Side-chain replacements in a minibinder against a halobacterial UspA domain protein

The surface covered by the binder, on a UspA domain protein from Halobacteria, comprised a strand near the C-terminus, the loop leading into it, and the end of a neighbouring helix. It was largely hydrophobic, with acidic residues at its rim. All structures and changes in binding described here were computed from modelled complexes, and none was measured.

Target sequence: MAFHVLVPMNDSVMATKALEFALETYTDAEFTVLNVIGVPSWYMGSATGLVLSGDLPETARSQAESVFEAAREVASKHDIEITTIIDVGNPSRAITKRATDFDIVVIGGHERELSSRLLIGNVAATVTRQSPVPVTVVG

Starting minibinder, 71 residues: QNGIPIITVPRYDPAKVKEVLRKPIERGVPFILITGQLGAVIRYDPDDPELTFDEIMRRLRIAADEWEARQ

This is the structural model for those sequences.
């Protein structure tokens, strides 16, 4: 059975570093890159409206596709094809829900130059706390 | 701190820990392992010849035994 890695990614340097770490470390694994497009919780009460109206705002979809293009460029340097997924909603919940289908989550943290301790952002911290599978926080 | 990955395993599960740690250790990747259930923290240093995969698993087993004794 293949080892499967979930890499949540936004348009950040730390997300790119997390993907590079995953590709370099788990070289025989299958990789899925997830971009979560956030919407306010009150808007999710109208989720049917999003689906029926022809979807996400063009800007949000374009950003997700830009993230995936960058991810494919990184993966191609390792001769690896990745699977890409878009979710809509709260990032921590979307990641934790999908995590059950994976062996590990590899996610970017925050860079902090003020101390030697890793400072984890809110999404990474929540995913680490709530994930049913191991979580690696990179940088 | 400079990009050292932190690997958190929510529950002590020797099979899952082995599966997750084997490749980082084989590739000499430094990391910090945290086991949320046991409260054990292990800093893996690839330059320390005493910190083999088997030694890490042995330390986790000891932590698990101590955790069980306190329940």

In the starting model, binder Ile6 and Thr8 formed backbone hydrogen bonds with target Val137 and Val135, pairing the two strands. The binder's first helix lay across target Phe3, Tyr26, Ile104 and Pro134. Each mutant was compared with the parent, meaning the best design up to that point, and its replacements were kept only if it became the new parent.

Changing binder Val9 to Leu and Val20 to Asp made the modelled interaction much weaker. In the parent both valines touched target Pro134, and Val20 also met target Ile104, whereas the mutant could not be placed reliably. Burying a carboxylate in this hydrophobic patch was the likely cost, although Leu9 may have contributed.

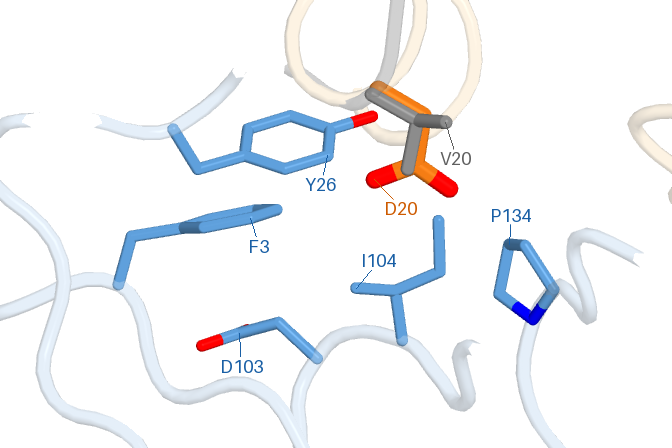
Binder Val20 to Asp, overlaid on the parent's pose, with the old side chain in gray, the new one in orange and target residues, including Ile104 and Pro134, in blue. These views use one predicted model apiece and draw its polar contacts as dashes; the discussion ignores those that don't recur across predictions.

With binder Arg27 to Glu, predicted affinity fell sharply. The arginine had hydrogen-bonded to target Thr27 and the backbone of target Thr25, and without it no dependable binding mode emerged. Glutamate is shorter, cannot donate such bonds, and was probably repelled by the acidic rim.

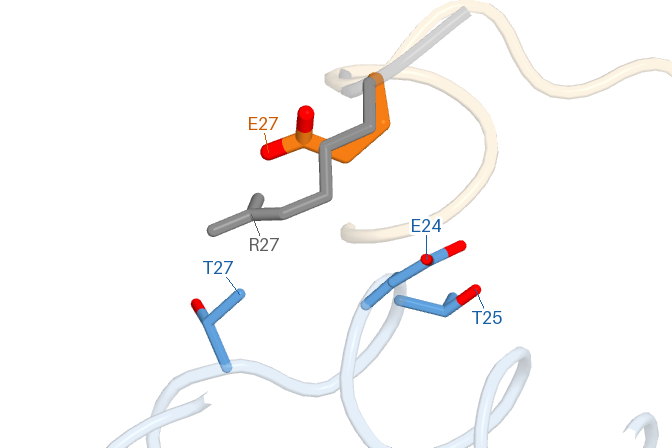
Binder Arg27 to Glu beside target Glu24, Thr25 and Thr27.

Binder Gly3 to Tyr left predicted affinity about the same. The glycine had only grazed target Gly139, while the ring rested against target Val138 and Gly139. Extra contact at the end of the target chain apparently counted for little.

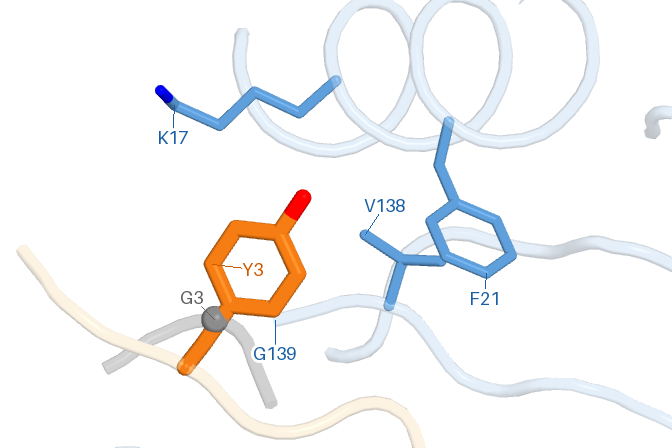
Binder Gly3 to Tyr near target Val138 and Gly139.

The replacement of binder Pro5 to Arg was expected to hurt binding. Arginine kept the contact with target Phe21 and also reached target Thr136, so no partner was lost. A flexible, charged chain may have suited the aromatic ring less well than compact, rigid proline.

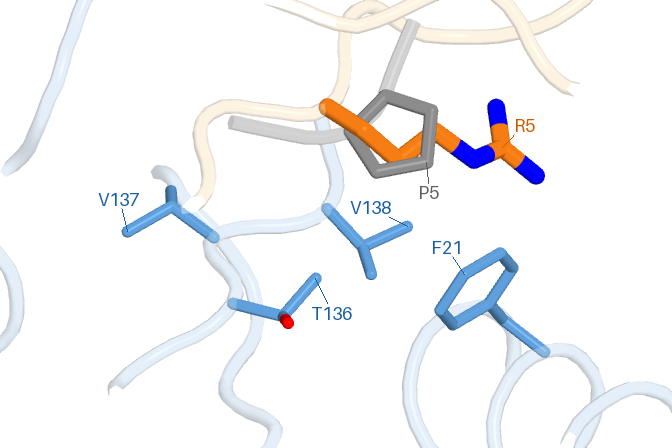
Binder Pro5 to Arg near target Phe21 and Thr136.

Binder Thr8 to Met made no appreciable difference to the modelled interaction. Both residues lay against target Thr128 and hydrogen-bonded to target Val135. That bond joined the two backbones, which may explain the tolerance for a different side chain.

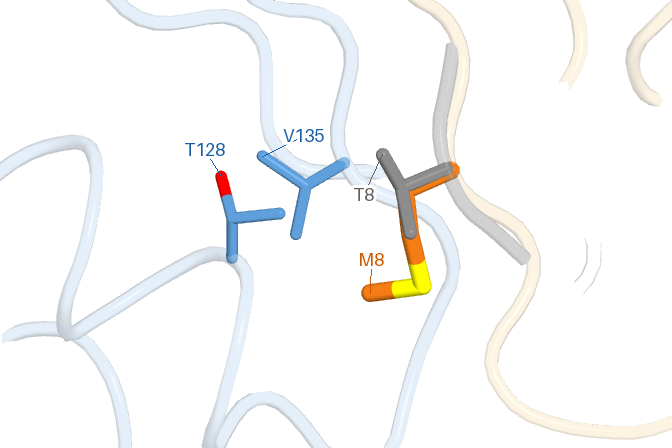
Binder Thr8 to Met with target Thr128 and Val135.

In the mutant combining binder Gln1 to Ser and Asp65 to Arg, predicted affinity rose, and this became the parent. Gln1 had brushed target Arg117, but Ser1 had no consistent partner, nor did either residue at position 65 in the second helix. The contacts did not explain the gain, and neither replacement could be credited alone.

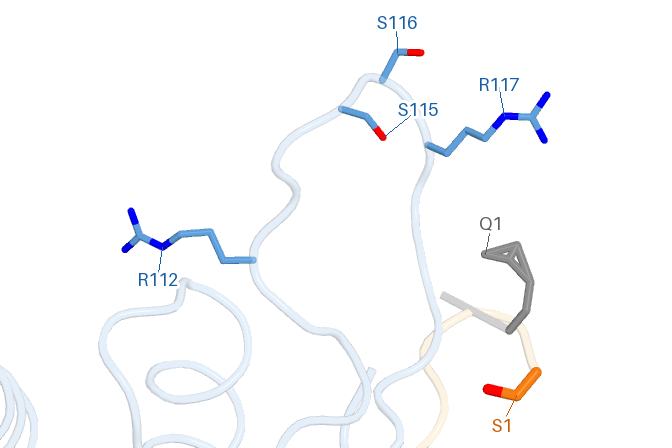
Binder Gln1 to Ser near target Ser116 and Arg117.

After binder Pro10 to Phe, the modelled interaction became far weaker. Proline had nestled against target Val133 and Pro134, whereas phenylalanine made no lasting contact, and the salt bridge from binder Lys23 to target Asp28 also disappeared. This suggested that an altered loop had disturbed the seating of the helix.

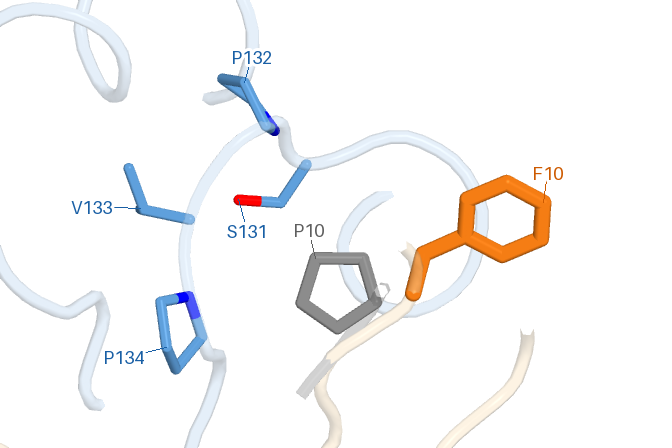
Binder Pro10 to Phe beside target Val133 and Pro134.

Binder Ile7 to Phe was predicted to be roughly neutral. The ring retained the contact with target Thr136 and extended to target Phe21 and Ile104. There seemed to be room for a larger hydrophobic group, but little reward for filling it.

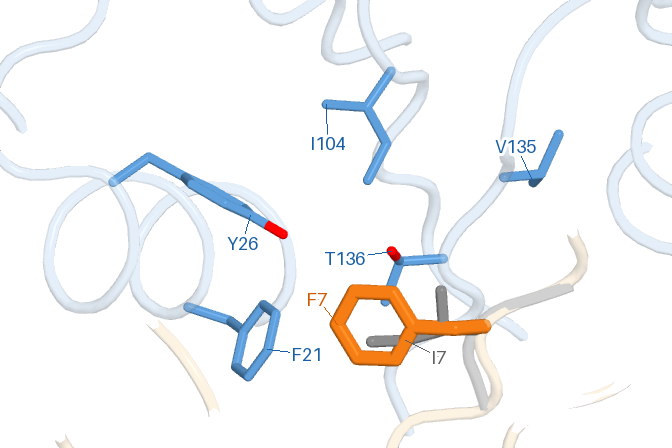
Binder Ile7 to Phe among target Phe21, Ile104 and Thr136.

Predicted affinity fell when binder Pro5 to Tyr was paired with Lys23 to Arg. Tyr5 touched target Phe21 and Val138, Arg23 preserved the salt bridge to target Asp28, and binder Ile4 and Thr8 gained hydrogen bonds to the target backbone. These contacts did not account for the decline. Loss of proline's rigidity was one possibility, but the two effects were not separated.

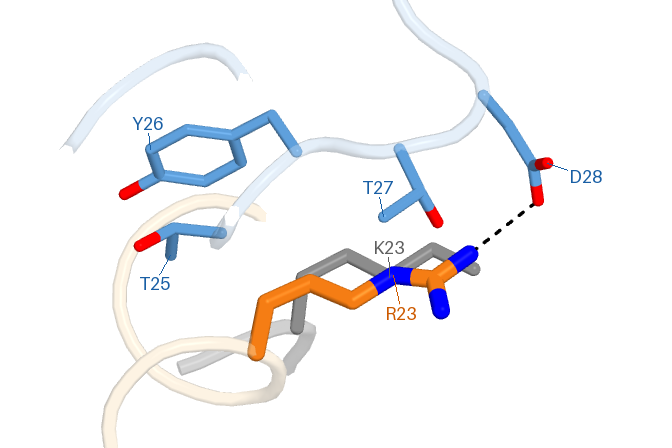
Binder Lys23 to Arg near target Thr25, Tyr26 and Asp28.

Binder Val17 to Ile strengthened the modelled interaction and was carried into a new parent. Neither residue at this position in the first helix made steady contact with the target. The benefit was presumably indirect, perhaps through better packing within the binder.

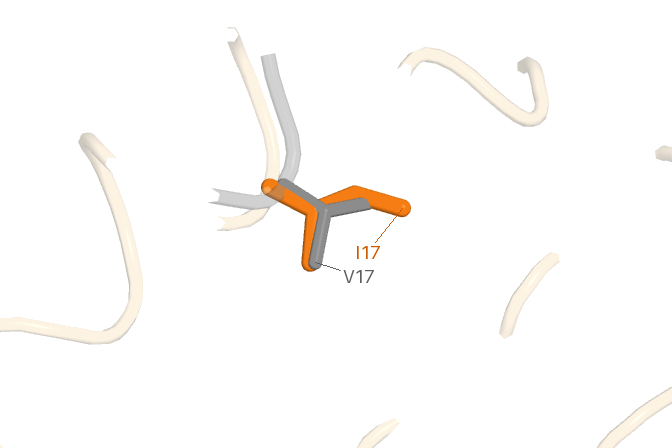
Binder Val17 to Ile, with no target residue close enough to be drawn.

Binder Pro5 to Ser caused a large drop in predicted affinity. Where proline had sat against target Phe21, serine only skimmed that ring and the target's C-terminal residues. A small polar side chain probably supplied neither the hydrophobic surface nor the backbone restraint of proline.

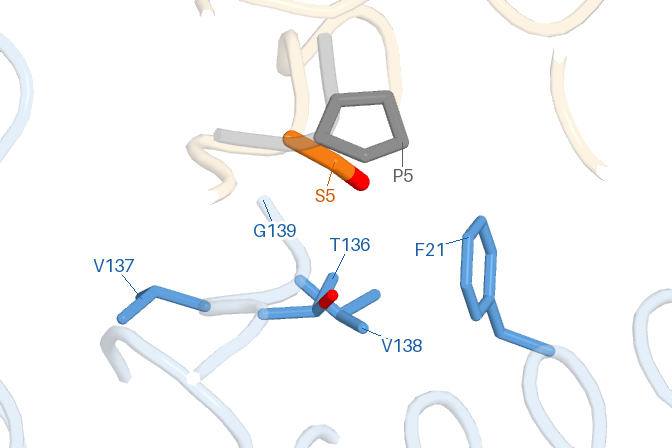
Binder Pro5 to Ser near target Phe21 and Thr136 through Gly139.

Together, binder Pro5 to Gln and Ile7 to Arg were expected to hurt binding severely. The original residues had covered target Phe21 and Thr136, and the mutant yielded no trustworthy complex. Polar and charged groups appeared ill suited to this patch, although the share of each was unknown.

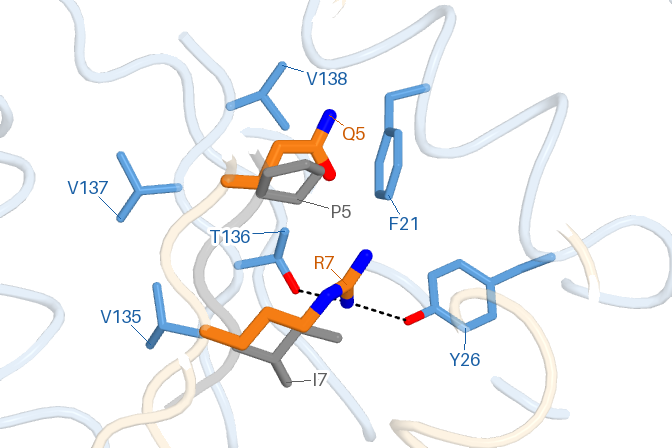
Binder Pro5 to Gln and Ile7 to Arg near target Phe21, Tyr26 and Thr136.

With binder Gly36 to Leu, predicted affinity rose, and the mutant took over as parent. This loop glycine had made no regular contact, whereas leucine lightly touched target Thr128 and Arg129. It may have extended the edge of the interface or stiffened the loop, but so faint a contact left the reason uncertain.

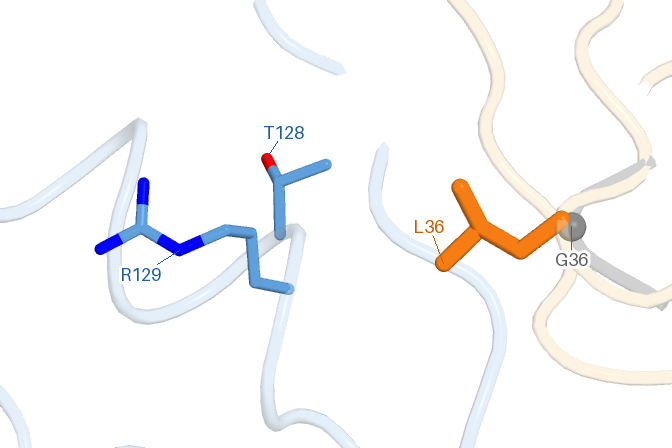
Binder Gly36 to Leu near target Thr128 and Arg129.

Combining binder Pro10 to Leu with Arg11 to Tyr greatly weakened the modelled interaction. Leu10 met target Arg129 instead of Val133 and Pro134, and Tyr11 lacked the hydrogen bond that arginine had made to the backbone of target Pro132. The loop seemed to have slipped from its site, through either replacement or both.

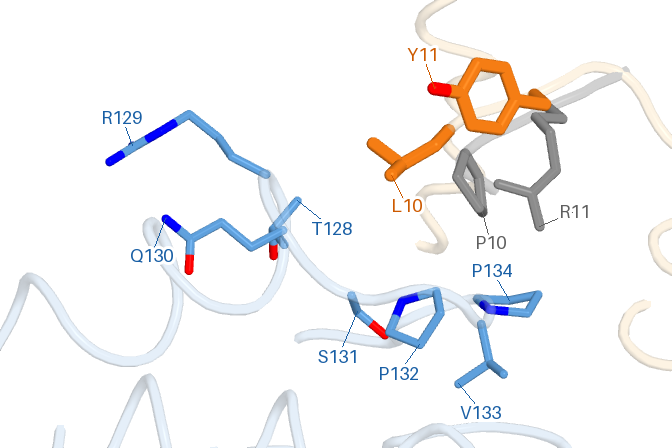
Binder Pro10 to Leu and Arg11 to Tyr along target Thr128 through Pro134.

For binder Glu19 to Ile with Arg27 to Asn, predicted affinity fell steeply. Glu19 had touched target Phe3 close to the like-charged target Asp103, and Arg27 in this parent hydrogen-bonded to the backbone of target Glu24. No reliable arrangement was found for the mutant. Any relief of repulsion was perhaps outweighed by asparagine's shorter reach, consistent with the earlier result at position 27, though Ile19 was not tested alone.

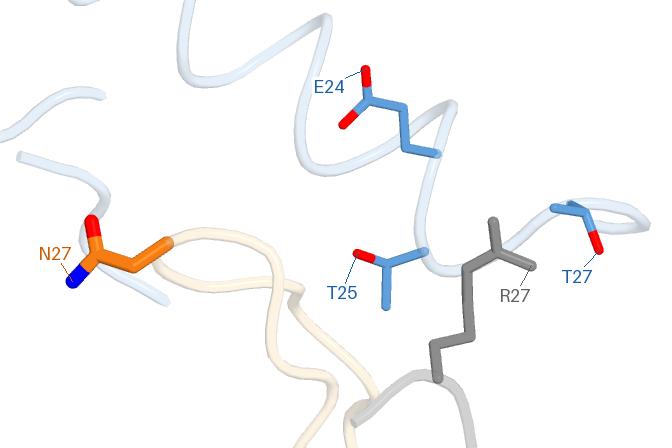
Binder Arg27 to Asn, overlaid on the parent's pose, beside target Glu24, Thr25 and Thr27.

The mutant carrying binder Ile7 to Trp and Lys23 to Met had a much weaker modelled interaction. Tryptophan reached target Phe21 and hydrogen-bonded to target Tyr26 and Thr136. However, methionine could not form the salt bridge with target Asp28, and binder Arg11 lost its bond to target Pro132. The missing charge, displacement by the bulky indole, or both could have been responsible.

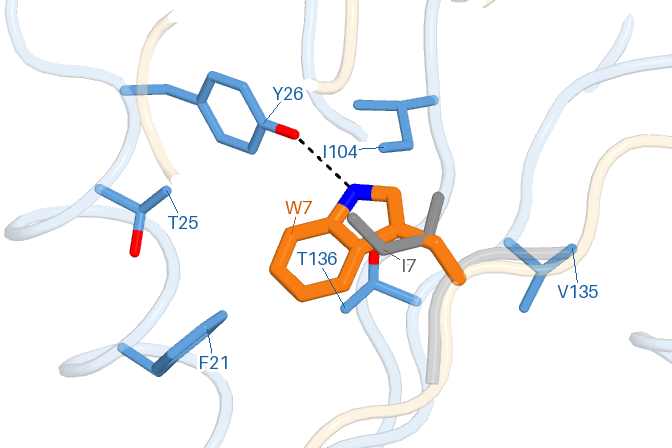
Binder Ile7 to Trp among target Phe21, Tyr26 and Thr136.

Binder Pro10 to Ile lowered predicted affinity by a wide margin. Contact with target Val133 and Pro134 vanished, along with the bond from binder Arg11 to target Pro132. Alongside the phenylalanine and leucine mutants, this implied that hydrophobicity could not substitute for proline's shape and constrained backbone.

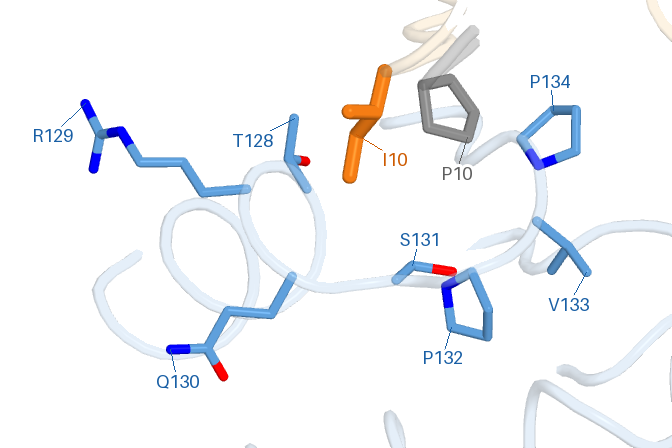
Binder Pro10 to Ile beside target Pro132, Val133 and Pro134.

After binder Val20 to Ile, the modelled interaction was essentially unchanged, and the parent was retained. Isoleucine kept the contacts with target Ile104 and Pro134 and the backbone hydrogen bond to target Tyr26, while adding target Phe3. The patch appeared to accept an extra methyl group without benefiting from it.

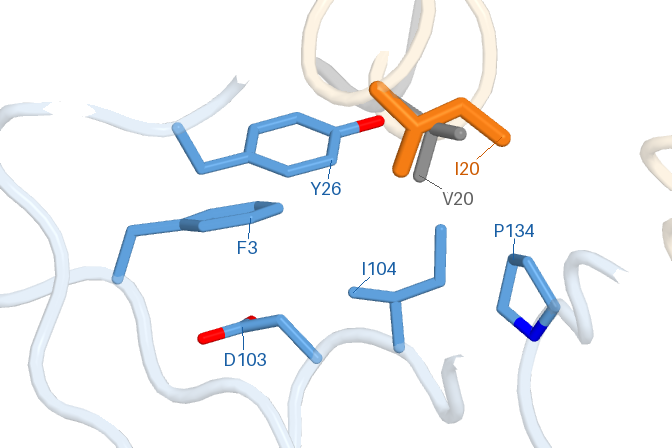
Binder Val20 to Ile among target Phe3, Tyr26, Ile104 and Pro134.

The best design overall carried Gln1 to Ser, Val17 to Ile, Gly36 to Leu and Asp65 to Arg. Its predicted affinity was far above that of the starting design, and its interface was modelled with confidence.

Final sequence: SNGIPIITVPRYDPAKIKEVLRKPIERGVPFILITLQLGAVIRYDPDDPELTFDEIMRRLRIAAREWEARQ

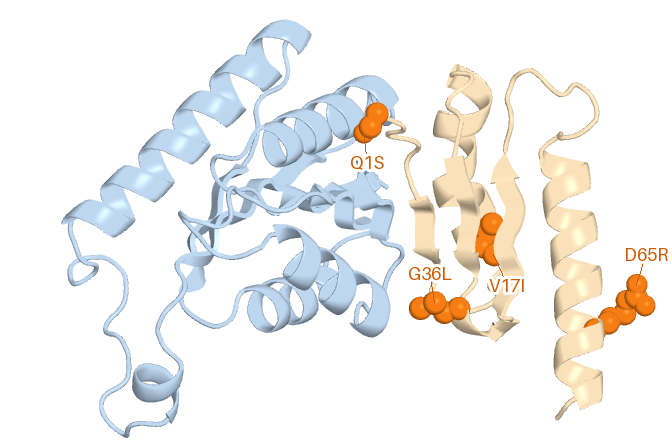
The whole final complex, with the target in pale blue, the binder in pale orange and the side chains that differ from the start as orange spheres.

Taken together, the predictions favored a binder that paired a strand with target Val135 and Val137 and flanked it with prolines, Pro5 against target Phe21 and Pro10 against target Val133 and Pro134. Hydrophobic side chains suited the centre: Ile or Phe at binder position 7, and Val or Ile at position 20 over target Ile104 and Pro134. Position 8, bonded through its backbone, accepted Thr or Met. At the rim, the favored models used long, basic side chains, with binder Lys16 and Lys23 opposite target Asp103 and Asp28, and binder Arg11 and Arg27 bonding to the target backbone. Of these four, only Arg27 was tested on its own.

The predicted gains came from outside this core, from Ile17, Leu36 and the pair of Ser1 and Arg65, whereas larger side chains within it were neutral at best. The predictions argued against replacing either proline, against a shorter or acidic residue at position 27 and, less certainly because the evidence came from double mutants, against placing a charge at position 7 or 20 or removing it from position 23.